Stepwise mutation of a nanobody against an HMA domain-containing protein

The target was an HMA domain-containing protein from Bacteroidota.

Target sequence: MVEVFKTNVREHHHAKLLVHHIHQNFCEYKANFDLDDCDNILRVKSSTGQVEATVLIDLLKELGFDAEVLPDE

Starting nanobody sequence: EVQLVESGGGLVQPGGSLTLSCAASGFTVSIPLMAWYRQAPGKKRELVAGIYSDGFTAYMDSVKGRFTISRDNAKNSVYLQMNSLRAEDTAVYYCAALTRERGRYSAYWGQGTLVTVSS

Structure prediction before any mutation:
């Protein structure tokens, strides 16, 4: 399962810290940012099941960022 | 009760150094991520540096090579060594801790310590 988020994360050091955090707390998730995209895209793939989008949105909000799920298609 | 208390701010000349300290108390679980943020007048609060409990660090580009974040798990403290300070580093510096408790993320913030870099 893949979830895609629009974010306001603009700087690479923020992206690195957030990806590291996601990988440490969700061992089945693989995450990356595309900061060249105008929506500052976060992609999260789960190898075993569904991506808990609300938890990830809360994580970004607690660190001072915004995220919203972009629907598939 | 959870508290983060910053100290070490002050007035310093360009090219000078300061060490900021943040003491965390009241946490019942380990703190995965501790970070320093700063906010200059009229600007958004920005992440300066973060340190994860496994030692992973990240720095904003403008401070890389000049600032060093470190933590002392025995004292529940995080430090920011700031060298080669510039006028643009003038801001209120905030300590932050991000924890996950009962499946929820919680961020805790200190009151801030002012750093002024001026001749």
């Amino acid at each position: 399962m893949v979830e895609v988020f629009k974010t306001n994360v603009r700087e690479h050091h923020h992206a690195k810290l957030l990806v590291h955090h996601i990988h440490q707390n969700f061992c089945e998730y693989k995450a990356n940012f595309d900061l060249d995209d105008c929506d500052n895209i976060l992609r999260v793939k789960s190898s075993t099941g569904q991506v808990e989008a609300t938890v990830l949105i809360d994580l970004l909000k607690e660190l001072g960022f915004d995220a919203e799920v972009l629907p598939d298609e | 009760e959870v508290q983060l208390v910053e100290s070490g701010g002050g007035l310093v000349q360009p090219g000078g150094s300061l060490t900021l300290s943040c003491a965390a108390s009241g946490f019942t679980v380990s703190i995965p991520l501790m970070a320093w943020y700063r906010q200059a007048p009229g600007k958004k609060r920005e992440l300066v540096a973060g340190i994860y409990s496994d030692g992973f660090t990240a720095y904003m580009d403008s401070v890389k090579g000049r600032f060093t974040i470190s933590r002392d798990n025995a004292k529940n403290s995080v430090y920011l060594q700031m060298n080669s300070l510039r006028a643009e580093d003038t801001a209120v510096y905030y300590c932050a801790a991000l924890t996950r408790e009962r499946g929820r993320y919680s961020a805790y913030w200190g009151q801030g310590t002012l750093v002024t870099v001026s001749s």

All structures and binding outcomes described here came from computer predictions and were not measured.

Step 1. D54I, in the binder's CDR2 (residues are numbered sequentially along each chain), ranked about level with the starting design. It exchanged a negative charge for a branched hydrocarbon. Neither version could be placed reliably on the target, so there were no trustworthy contacts to compare, and the starting design was retained.

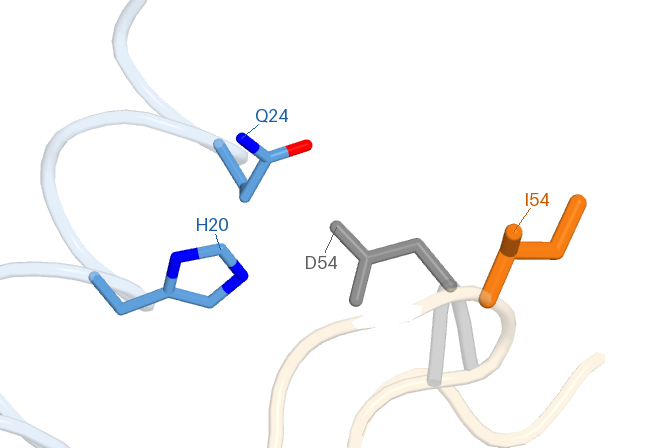
Binder mutation D54I, with the old side chain in gray, the new one in orange and target residues H20 and Q24 in blue. Only one of the repeated predictions is pictured each time, with dashes for its possible hydrogen bonds; the text follows the consensus of the predictions, so the two can differ.

Step 2. L33F, in CDR1, left computed binding essentially unchanged. Phenylalanine kept the position hydrophobic while adding a larger, flat ring, but the binding geometry remained uncertain. The mutation was not carried forward.

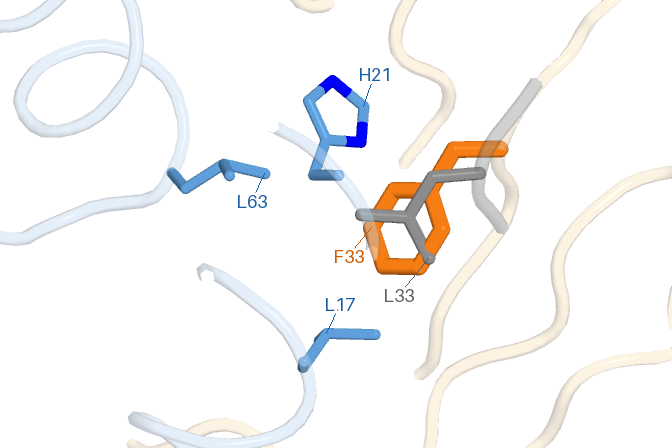
Binder mutation L33F with target residues L17, H21 and L63.

Step 3. G50L, in CDR2, was disfavored by the calculation. Leucine needs more room than glycine and allows less backbone freedom, and either might have mattered. With no dependable model of either complex, the cause stayed open, and glycine was kept.

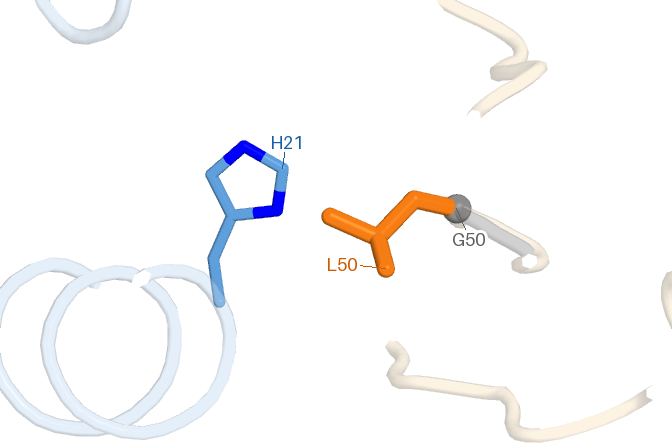
Binder mutation G50L with target H21, the old binder superimposed on the new pose.

Step 4. G50T/F56T/R100F ranked lower than the starting design and was dropped. It put two threonines into CDR2, one in place of an aromatic ring, and traded a positive charge in CDR3 for a phenyl ring. The binder still had no well-defined position on the target, and the decline could not be assigned to any one mutation.

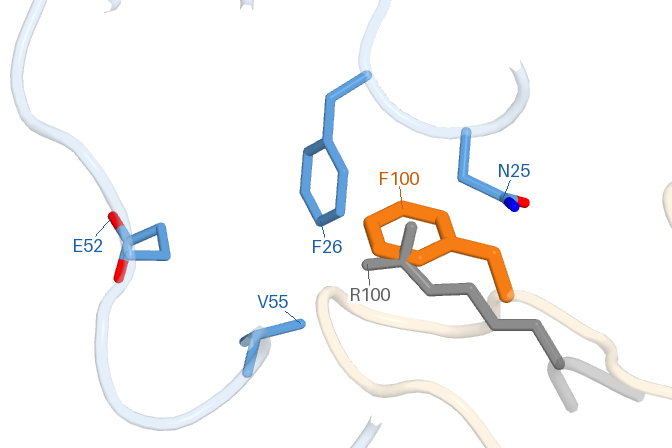
Binder mutation R100F with target residues N25, F26, E52 and V55.

Step 5. With L33D, computed binding went down. Since phenylalanine had been tolerated here, this CDR1 position may prefer a hydrophobic side chain to a charged one, although no reliable contacts were available to support that idea. The starting sequence remained the best design so far.

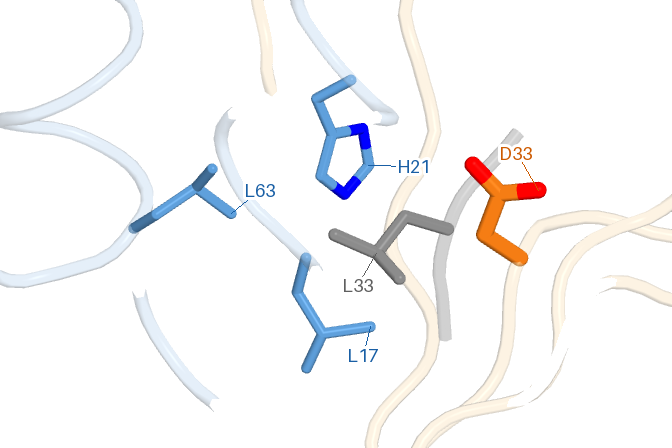
Binder mutation L33D with target residues L17, H21 and L63.

Step 6. Y52S, in CDR2, ranked far higher and became the best design so far. The nanobody now took up a well-defined position against a largely helical surface of the target. The serine itself only grazed target H20 and Q24, so its own contacts hardly accounted for the gain. More plausibly, removing the bulky tyrosine let the surrounding binder residues settle against the target.

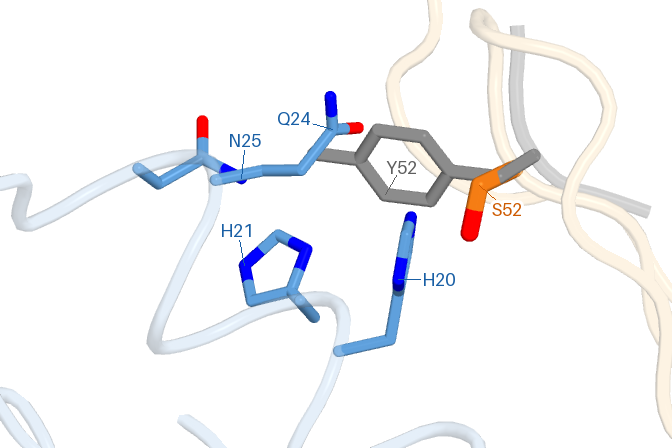
Binder mutation Y52S with target residues H20, H21, Q24 and N25.

Step 7. Y105W, in CDR3, was predicted to destabilize the complex greatly. The tyrosine had hydrogen-bonded to target H21, rested against H21, V55, L59 and E62, and made a backbone hydrogen bond to D58. Tryptophan kept much of that packing and reached target N25, but lost both hydrogen bonds and the V55 contact. Its larger ring system, lacking the hydroxyl, probably could not sit the same way. New contacts from binder L33 and Y37 did not compensate, and tyrosine stayed.

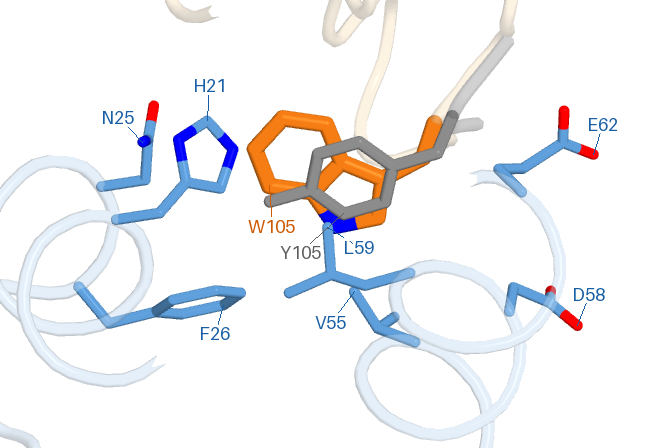
Binder mutation Y105W with target residues H21, N25, F26, V55, D58, L59 and E62.

Step 8. L98P/R100K/R104K, all in CDR3, was far inferior by the score and was discarded. Binder L98 had lain against target L59 and L63, whereas proline reached only L63. The packing of R100 on target F26 gave way to a lysine that merely brushed N25 and F26, and position 104 lost its faint contact with target D58. Framework residue L47 also lost its contacts with target H13 and L17. Proline may have reshaped the loop, but the three effects could not be separated.

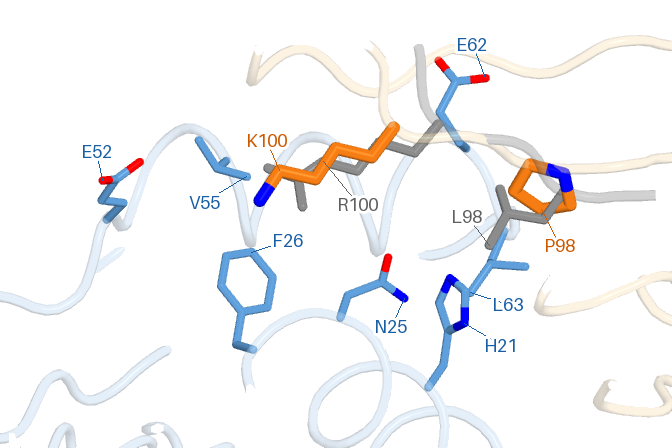
Binder mutations L98P and R100K with target residues H21, N25, F26, E52, V55, E62 and L63.

Step 9. S53H/G103H/A107Y was favored by the calculation, and all three mutations entered the best design so far. In CDR3, Y107 kept alanine's backbone hydrogen bond and packing with target E62 and extended to L63, while H103 leaned on target V55, which glycine had scarcely reached. In CDR2, H53 made no lasting contact, where serine had skimmed target Q24. Elsewhere, binder D54 gained packing on target H20, while binder L47 and L98 lost theirs on target L17 and L63, respectively. Larger side chains on a hydrophobic patch offered a likely explanation, but this step alone could not divide the credit.

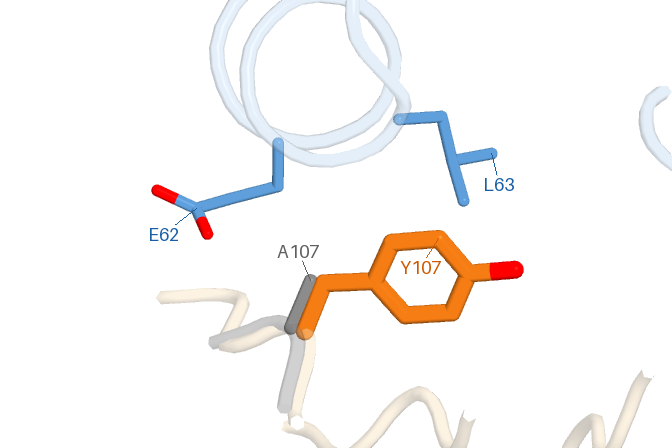
Binder mutation A107Y with target residues E62 and L63.

Step 10. Y107A ranked lower than the best design so far. Alanine preserved the interactions with target E62 but could not reach L63. Binder L98 returned to that leucine, and binder R100 and H103 gained hydrogen bonds to the target's N25 backbone and E52, respectively, without making up the difference. This single reversal showed that Y107 contributed in its own right, and it was kept.

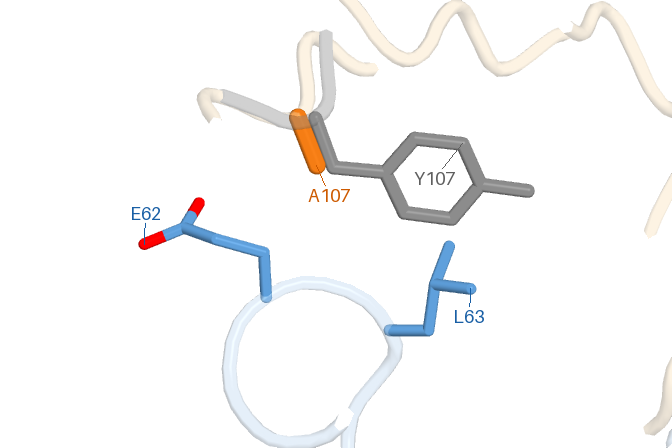
Binder mutation Y107A with target residues E62 and L63.

Step 11. Y107M made no clear difference to computed binding. Methionine retained the backbone hydrogen bond to target E62 and the packing on L63, though it no longer lay against E62. Together with the alanine result, this suggested that reaching L63 mattered more than having an aromatic ring. Tyrosine remained in place.

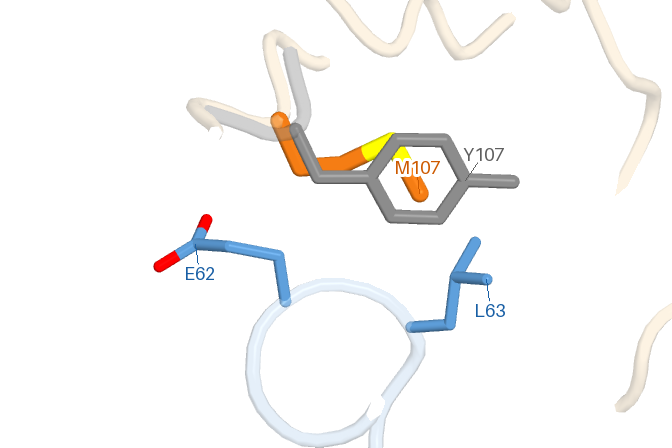
Binder mutation Y107M with target residues E62 and L63.

Step 12. G50N sent computed binding sharply down. Glycine had made only glancing contact with target L17, yet with asparagine the complex could no longer be modelled reliably. Leucine had also fared poorly here, as had the combination containing threonine. A lack of room for a side chain, or a need for glycine's flexibility, would fit all three results. G50 was retained.

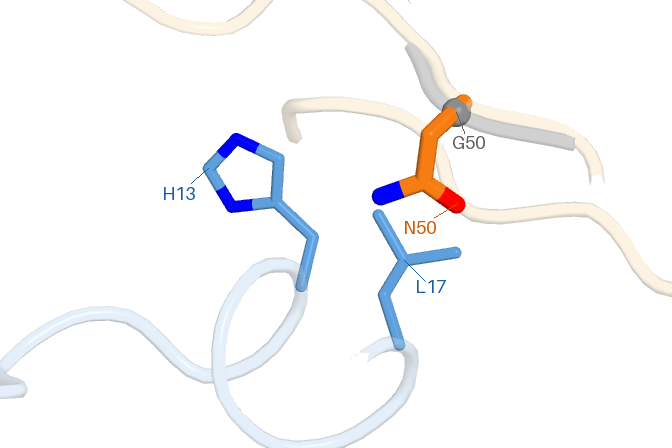
Binder mutation G50N with target residues H13 and L17, the variant superimposed on the earlier design's pose.

Step 13. Y105L was strongly disfavored and was not adopted. Tyrosine had linked target H21 to the helical stretch containing V55, D58, L59 and E62, whereas the leucine variant found no convincing placement on the target. As both a larger aromatic and a smaller aliphatic residue had ranked far lower, the site seemed to require tyrosine's particular combination of ring and hydroxyl.

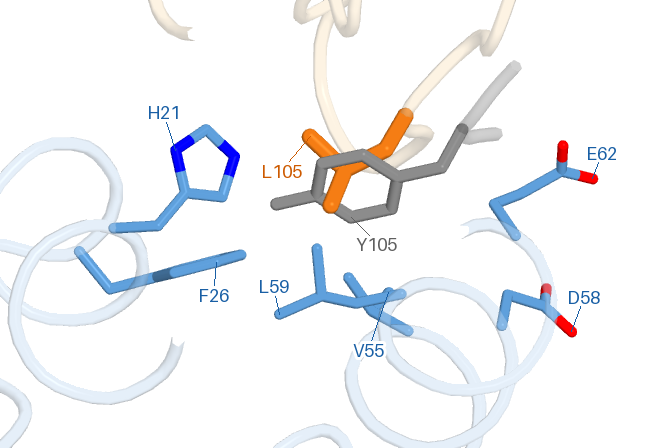
Binder mutation Y105L with target residues H21, F26, V55, D58, L59 and E62.

Step 14. Y59S, in CDR2, was inferior by the score, so tyrosine stayed. Both residues made only marginal contact with target H13, and the variant even gained a hydrogen bond from binder R100 to the backbone of target N25. The contacts did not explain this result.

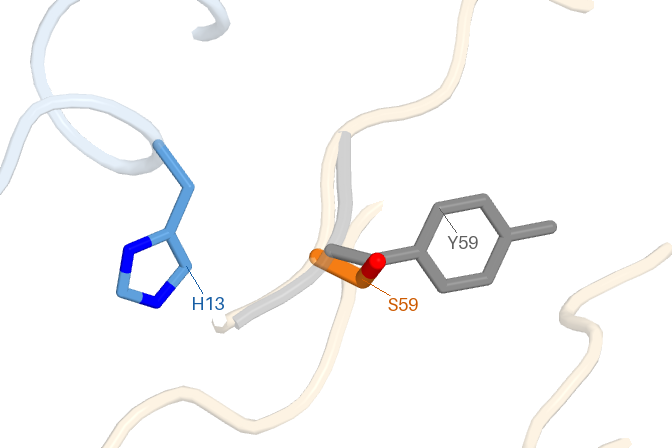
Binder mutation Y59S with target residue H13.

Step 15. Y107W ranked far lower and was set aside. Like methionine, tryptophan kept the backbone hydrogen bond to target E62 and the contact with L63 while giving up packing on E62, so that loss alone could not explain the drop. Binder Y105 also stopped packing against target D58. The bulky indole may have disturbed the seating of CDR3, although the contacts gave only weak evidence for this.

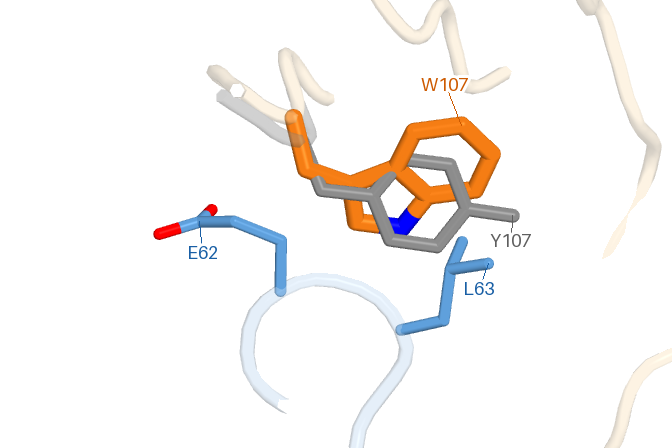
Binder mutation Y107W with target residues E62 and L63.

Step 16. P32L, in CDR1, was predicted to stabilize the complex and was carried forward. Proline and leucine both rested against target H21, so no new partner accounted for the improvement. Leucine may have fitted the histidine ring better, or the removal of proline may have let the loop relax.

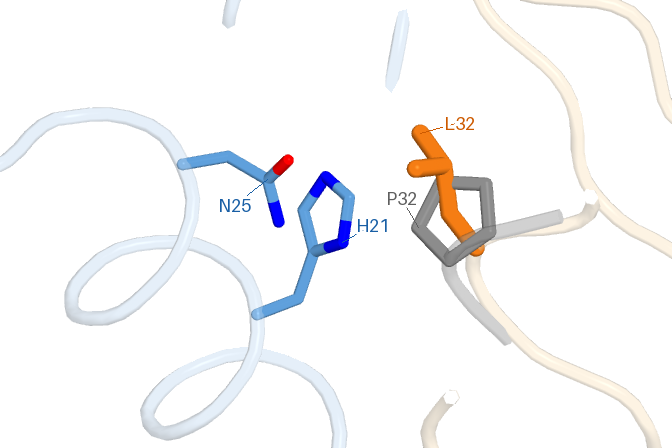
Binder mutation P32L with target residues H21 and N25.

The best design overall carried P32L/Y52S/S53H/G103H/A107Y. It ranked far higher than the starting design, and its interface was predicted with confidence.

Final nanobody sequence: EVQLVESGGGLVQPGGSLTLSCAASGFTVSILLMAWYRQAPGKKRELVAGISHDGFTAYMDSVKGRFTISRDNAKNSVYLQMNSLRAEDTAVYYCAALTRERHRYSYYWGQGTLVTVSS

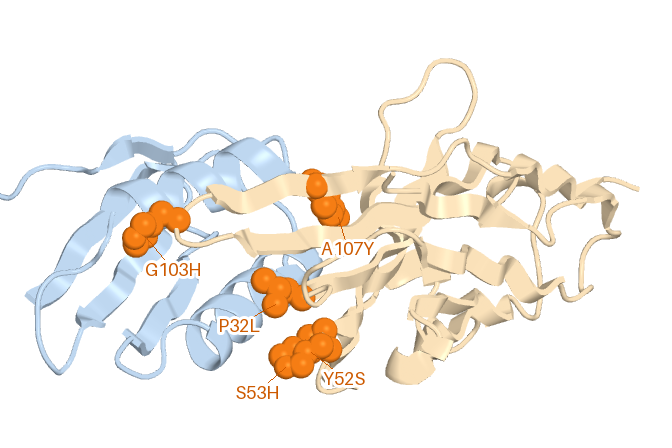
The whole final complex, with the target in pale blue, the binder in pale orange and the side chains that differ from the start as orange spheres.

Taken together, the predictions favored a binder that covered two helical stretches of the target. Along the first, binder L47, A58 and M60 gathered around target H13, with L47 adding a backbone hydrogen bond. Binder F56 lay across target K16, L17 and H20, binder D54 hydrogen-bonded to H20, and binder L32 met target H21. CDR3 covered the second stretch, with H103 on target V55 and Y107 on E62 and L63, while its R100 rested on the target loop residue F26. Binder Y105 bridged the two stretches.

Among the binder positions tested, the calculation preferred tyrosine at 105, leucine over proline at 32, and a side chain at 107 long enough to reach target L63 without excess bulk, such as tyrosine or methionine. It also favored keeping part of CDR2 small, with glycine at 50 and serine at 52. The changes it argued against were a side chain at 50, aspartate at 33, serine at 59, leucine at 105, tryptophan at either 105 or 107, and the combination L98P/R100K/R104K.